Mutations in a minibinder against a Cyanovirin-N domain-containing protein

The starting design was a 92-residue helical minibinder that sat against a Cyanovirin-N domain-containing protein from Pezizomycotina, mainly through its second and fourth helices. Nothing here was measured; every structure and every effect on binding was computed.

Target sequence: MSFHGSATSIRVEDRSTLKAMLSNPDGEEIHCEIDLNSCIGNNNGCFEWGGENFAYTAHPDEPITFNLEGDDQVPVLRACLQDNEGNYHWRDINLAERIGNNGGEFCFN

Starting binder: DAYFNSLSPEDRERELRNRAFYRFIRRLLQEFVRRFGDDRAAMRAALEREARENGYELTESPAPPGVGTVNVNQFLRAAEQLRRQQQRRQQQ

The predicted pose of the binder on its target:
């Protein structure tokens, strides 16, 4: 189950740290964070779940941004990623695809 | 730079520090792969000197570092990834 429906104050700080207040089964809100570099990489200029260090491959002078987007308010990360030929491409990734809330903790599924 | 101009003064200063840190990391990765190849010990020693000279801290903790701190093992893994990527390019 995706994290964004049980979270508040969702943001990405310092280019790669996803932060939010997550609800646990007792109804408590807990401040949690996960380093997206631990579970997102770059495959030839595209985001890759299960990889690592995507932020090291992003253009250092372009922002890495996060927004809740669309009617469903899905958590979208955007970055300008370098491909194997050295060219940069703007990409997005829906963090709800593989990031969840496990009892008040972020989890990568 | 519309994104940068949308930030508060405090957030602009943080953004500039973040950009400087990631420029440092990217410069070192490219230089070190070229200079050291897979010599991890030489690369580690050079990283320690460069971080000190630029005012960045080093850590070997498995916890994710913040901006301004370089995780040595994370850096070495990123250098190996870049080395392998360059080898695939040369095979074309």

Binder residues Y22, I25 and L29 of helix 2, with Q74 and A78 of helix 4, surrounded target Y56. Around this patch, binder R14, R23 and R77 formed salt bridges with target D14, D61 and E52, respectively. Each mutant was compared with the parent sequence, meaning the best binder up to that point.

1. Binding was modelled for P64H, which helped. In a binder loop, the proline had simply rested against target D35. Histidine kept that contact, hydrogen-bonded to the same aspartate and reached target S38. Offering a hydrogen-bond donor to an acidic group, which proline cannot do, probably accounted for the gain. This mutant became the parent sequence.

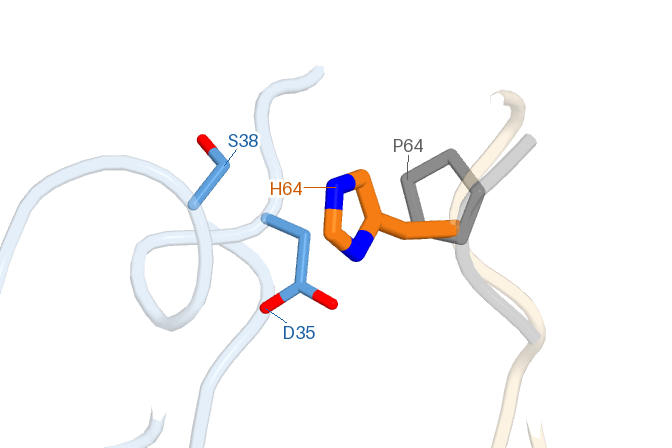
P64H beside target D35 and S38, with the old side chain in gray, the new one in orange and target residues in blue. These views use one predicted model apiece and draw its polar contacts as dashes; the text goes by what most predictions agree on, which may be fewer bonds.

2. I25R + R89N made predicted binding far weaker. Binder I25 had lain against target Y56, and R89, near the end of helix 4, had hydrogen-bonded to the backbone of target N84. The mutant could not be placed reliably, so its contacts were unknown. A charge in the nonpolar patch may have been costly, as may the shorter reach of asparagine.

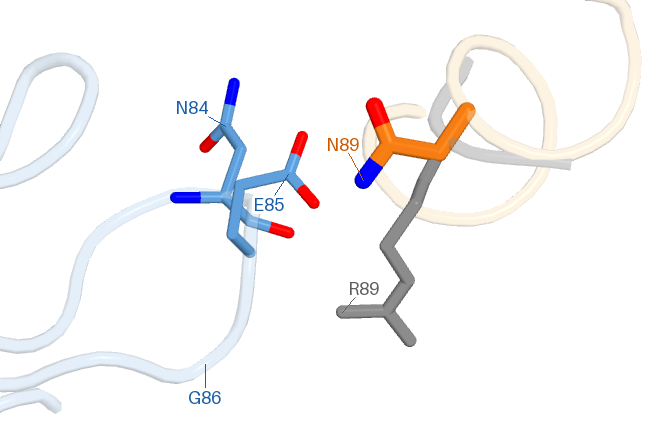
R89N overlaid on the parent pose, with target N84, E85 and G86.

3. For Y22K + L29V, the computed verdict was a large loss. On helix 2, binder Y22 had nestled against target R15, A55 and Y56, and binder L29 had also touched that tyrosine. No dependable binding mode emerged. Removing a ring and shortening the leucine plausibly stripped packing from target Y56, although the two effects could not be separated.

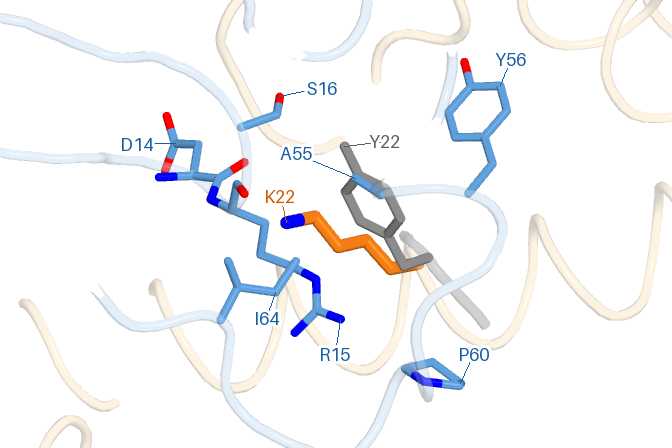
Y22K overlaid on the parent pose, with target D14, R15, S16, A55, Y56, P60 and I64.

4. The Y22F + R89Y form of the binder was predicted to grip the target far less tightly. Phenylalanine retained the packing against target R15, A55 and Y56. Binder Y89 lay along target N84 and E85, trading the backbone hydrogen bond with the former for a bond to the latter. These modest changes did not readily explain so large a drop, though binder R14 also lost its salt bridge to target D14.

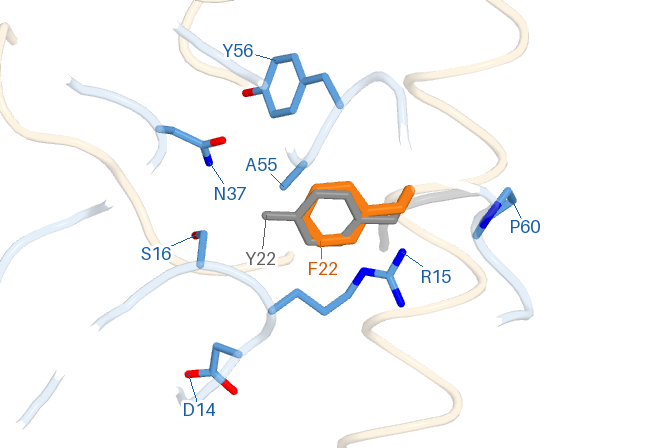
Y22F with target D14, R15, S16, N37, A55, Y56 and P60.

5. The modelled interaction with the target benefited from P65K + A79V. Binder loop position 65 only grazed target D35 before and after, and position 79 in helix 4 had no lasting contact either way. Elsewhere, binder H64 gained a hydrogen bond to target E52, and binder Y22 came against target P60. The benefit may have been indirect, perhaps from a freer loop or added positive charge near an acidic surface. Both mutations entered the parent sequence.

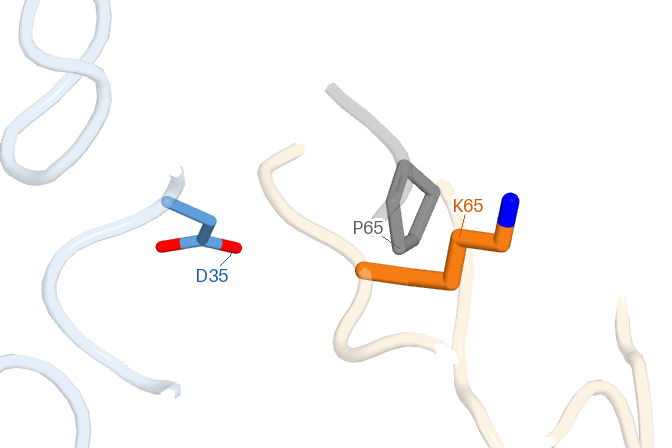
P65K with target D35.

6. Binding was computed for E15P, which hurt it badly. The glutamate in helix 2 had formed a salt bridge with target R15, whereas proline held no stable contact, and binder Y3 came away from target P63. Proline lacks the backbone NH that helices use for hydrogen bonding, so a disturbed helix was a likely cause.

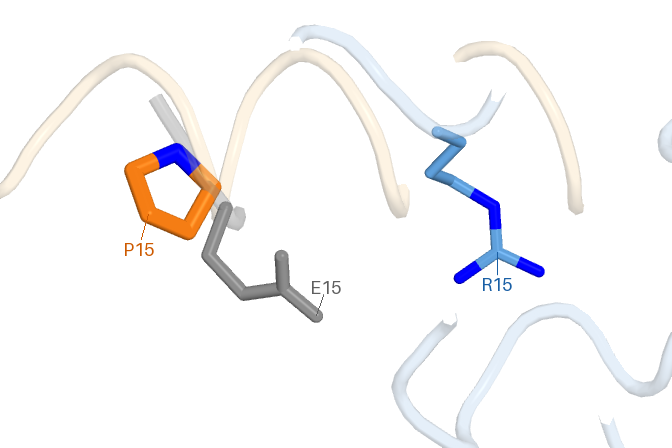
E15P with target R15.

7. R14N + R77K made binding much weaker in the prediction. At binder position 14, the salt bridge to target D14 became a hydrogen bond from an uncharged side chain. Binder K77 preserved both packing and ion pairing with target E52, but binder H64 lost its contacts with target N37 and E52. Either the missing charge or the disturbed loop could have contributed.

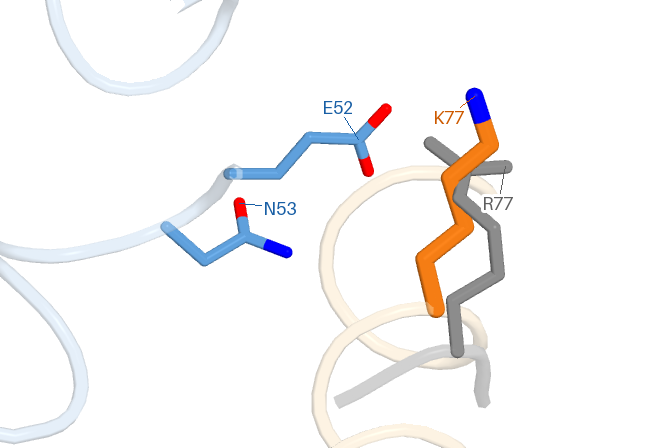
R77K with target E52 and N53.

8. The predicted verdict on R23H was a loss. In helix 2, arginine had leaned on target P60 and formed a salt bridge with target D61. Histidine touched both but offered the aspartate a hydrogen bond instead. Being shorter and mostly neutral, it was probably a poorer partner for this acidic loop.

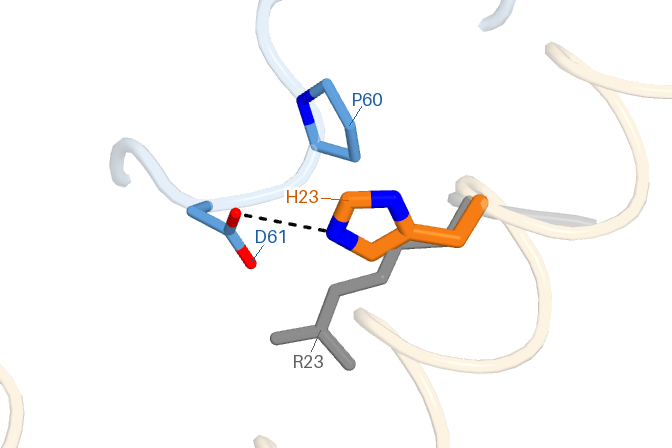
R23H with target P60 and D61.

9. The E15Y + A46T mutant was expected to hold the target more tightly. Binder position 15 gave up its salt bridge with target R15 for a hydrogen bond to the backbone of target D61. Position 46, in helix 3, made no persistent contact in either form. Binder Y22 also gained a hydrogen bond to target N37, and binder L82 met target T57. The new tyrosine seemed the likelier contributor, but was not tested alone. That the salt bridge was dispensable supported a backbone explanation for E15P. Both mutations were carried forward.

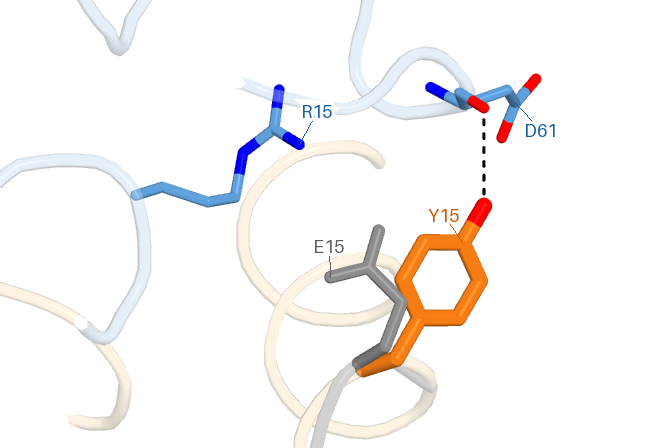
E15Y with target R15 and D61.

10. The computed interaction suffered heavily with R14P + Q74R. Proline removed the salt bridge to target D14, and binder N18 lost its hydrogen bond to that residue too. In helix 4, binder R74 gained a salt bridge with target D35 and stayed against target N53 and Y56, but no longer hydrogen-bonded to the tyrosine. The new ion pair apparently could not offset these losses or any strain from proline in helix 2.

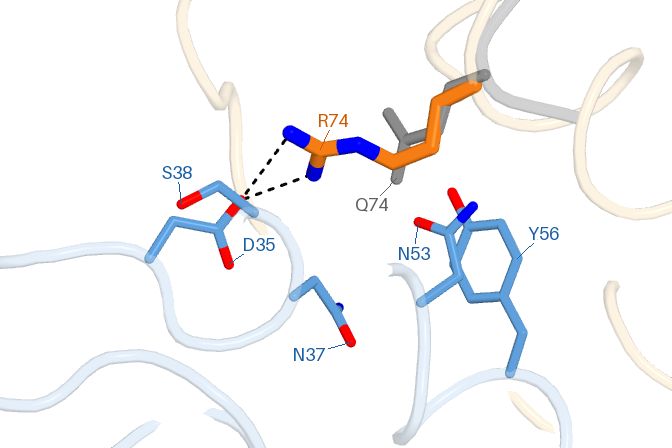
Q74R with target D35, N37, S38, N53 and Y56.

11. Binding was evaluated for R19K + R89S, which was predicted to hurt it. Binder R19 had rested on target D61, while binder R89 had lain along target N84 and E85 and bonded to the backbone there. Both replacements only brushed the target, and binder Y15 lost its hydrogen bond to target D61. Arginine's length and broad tip may have mattered at either site.

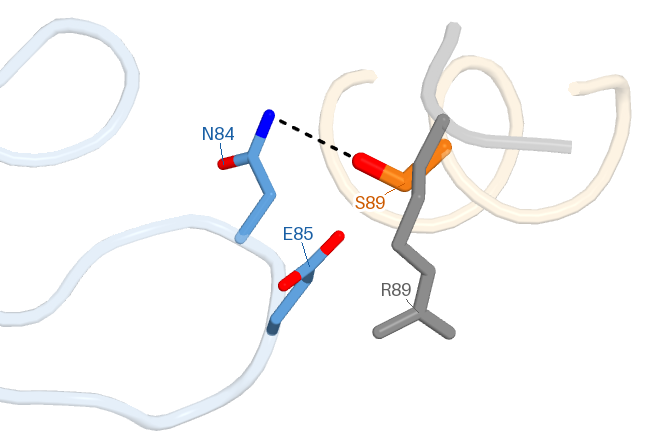
R89S with target N84 and E85.

12. N18A + R77V made modelled binding weaker. Binder A18 still touched target D14 and R15 but lacked the hydrogen bond to the aspartate. Likewise, binder V77 still touched target E52 but could form no salt bridge. Binder Y15 and R19 also lost contacts with target D61. This suggested that packing alone served these acidic residues less well than polar partners did.

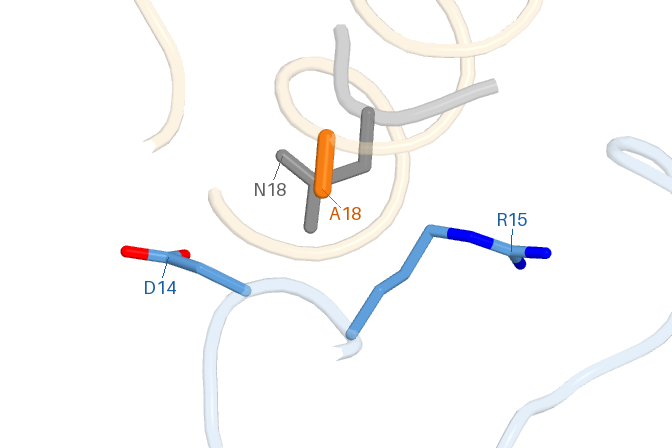
N18A with target D14 and R15.

13. For R19F, the prediction was a large loss. The arginine in helix 2 had lain against target D61, and no trustworthy arrangement of the mutant complex was found. A rigid, nonpolar ring probably suited that acidic neighbourhood poorly compared with a flexible, positive side chain.

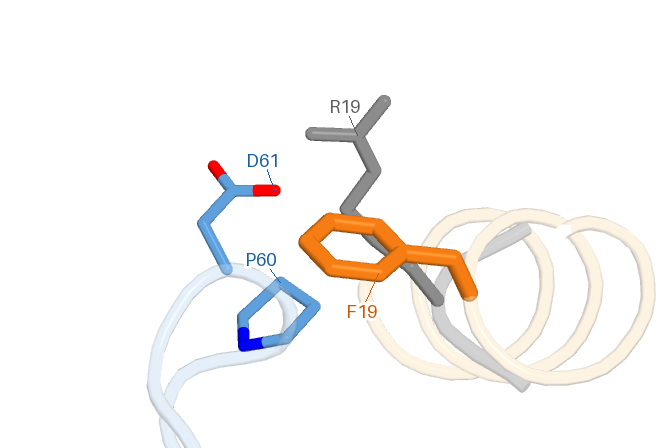
R19F with target P60 and D61.

14. The H64P + R77N form gripped the target far less tightly in the model. Restoring the loop proline exchanged contacts with target N37, S38 and E52 for packing against target D35. Binder N77 scarcely reached target E52, and the salt bridge was gone. That glutamate thus lost both polar partners at once, a plausible reason for the size of the drop.

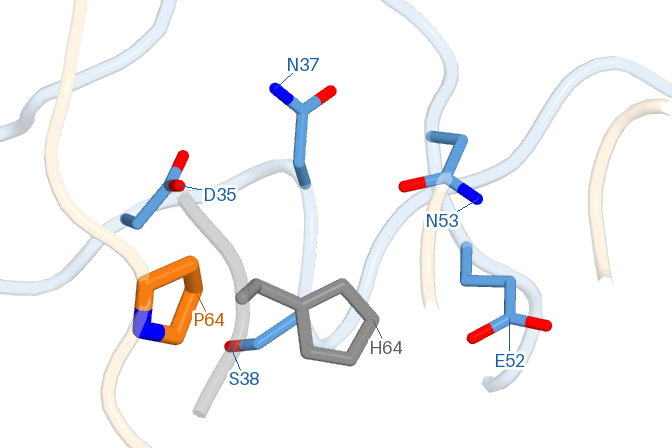
H64P with target D35, N37, S38, E52 and N53.

15. The predicted interaction between the target and the Q30N + G66H mutant suffered. Binder position 30 lost a glancing contact with target Q82, while binder H66 touched target T17 and hydrogen-bonded to it and to target E33. Binder R26 slipped off target P60. The contacts gave no clear explanation, though the loop may have depended on glycine's flexibility.

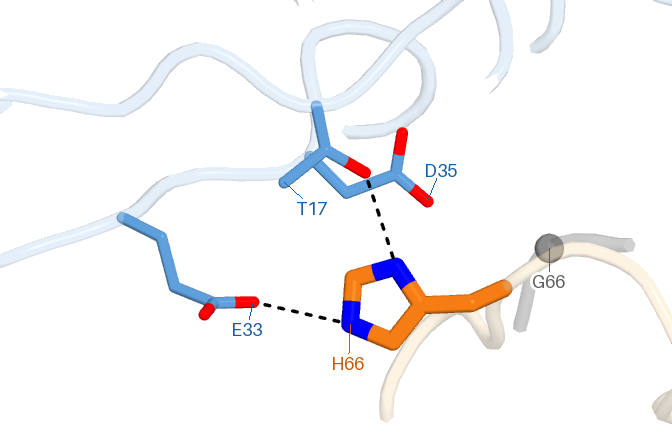
G66H with target T17, E33 and D35.

16. Binding was modelled for Y3H, which neither helped nor hurt appreciably. Tyrosine in helix 1 had touched target P63, whereas histidine found no regular partner, and binder L82 parted from target T57. These peripheral contacts appeared to count for little. The parent sequence was retained.

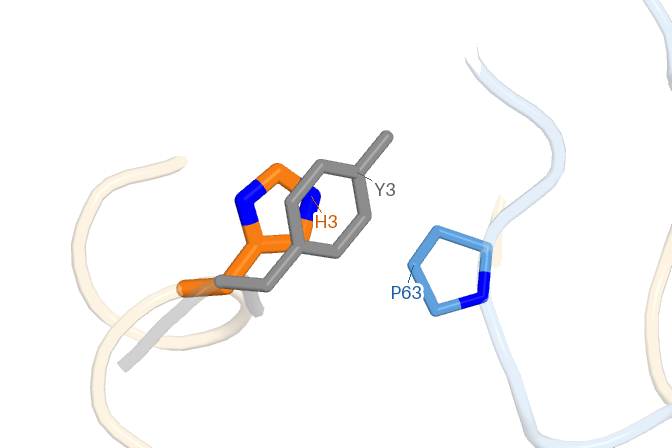
Y3H with target P63.

17. R23V + Q74M made computed binding far weaker. Binder R23 had engaged target P60 and D61, and binder Q74 had hydrogen-bonded to target N53 and Y56. The mutant's placement was too uncertain to assign contacts. Putting nonpolar side chains at polar anchor points on both main helices was a likely cause.

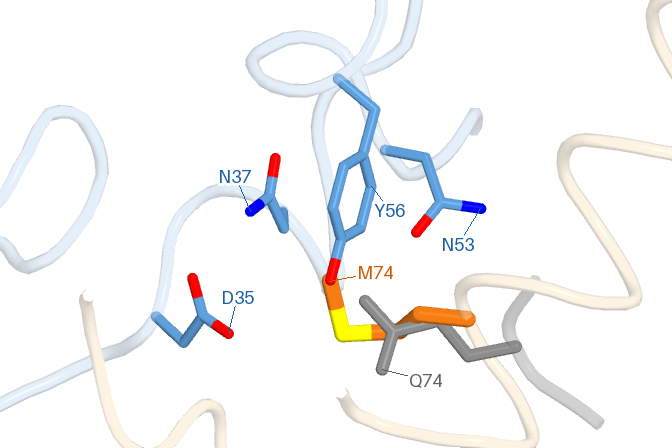
Q74M with target D35, N37, N53 and Y56.

The best design overall was mutant 9, carrying E15Y + A46T + P64H + P65K + A79V. It was predicted to bind far better than the starting design, and its interface was modelled with confidence.

Final binder: DAYFNSLSPEDRERYLRNRAFYRFIRRLLQEFVRRFGDDRAAMRATLEREARENGYELTESPAHKGVGTVNVNQFLRAVEQLRRQQQRRQQQ

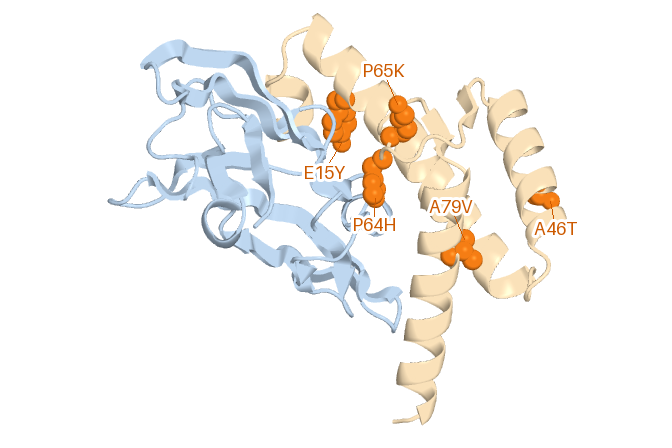
The final complex, with the target in pale blue, the binder in pale orange and side chains that differ from the start as orange spheres.

The predictions favored a binder that enclosed target Y56 with aromatic and aliphatic side chains, here Y22, I25, L29 and A78, alongside a hydrogen-bonding Q74. Around that core they favored positive or hydrogen-bond-donating partners for the target's acids: binder R14 and N18 for target D14, binder R19 and R23 for target D61, and binder H64 and R77 for target E52. Binder Y15 and R89 added long side chains that reached the target backbone. Single mutations directly supported histidine at 64 and arginine at 19 and 23; the other preferences were inferred from paired mutations or contacts alone. The predictions argued against proline in helix 2, charged or smaller residues in the nonpolar core, and shorter or nonpolar replacements for the interface arginines.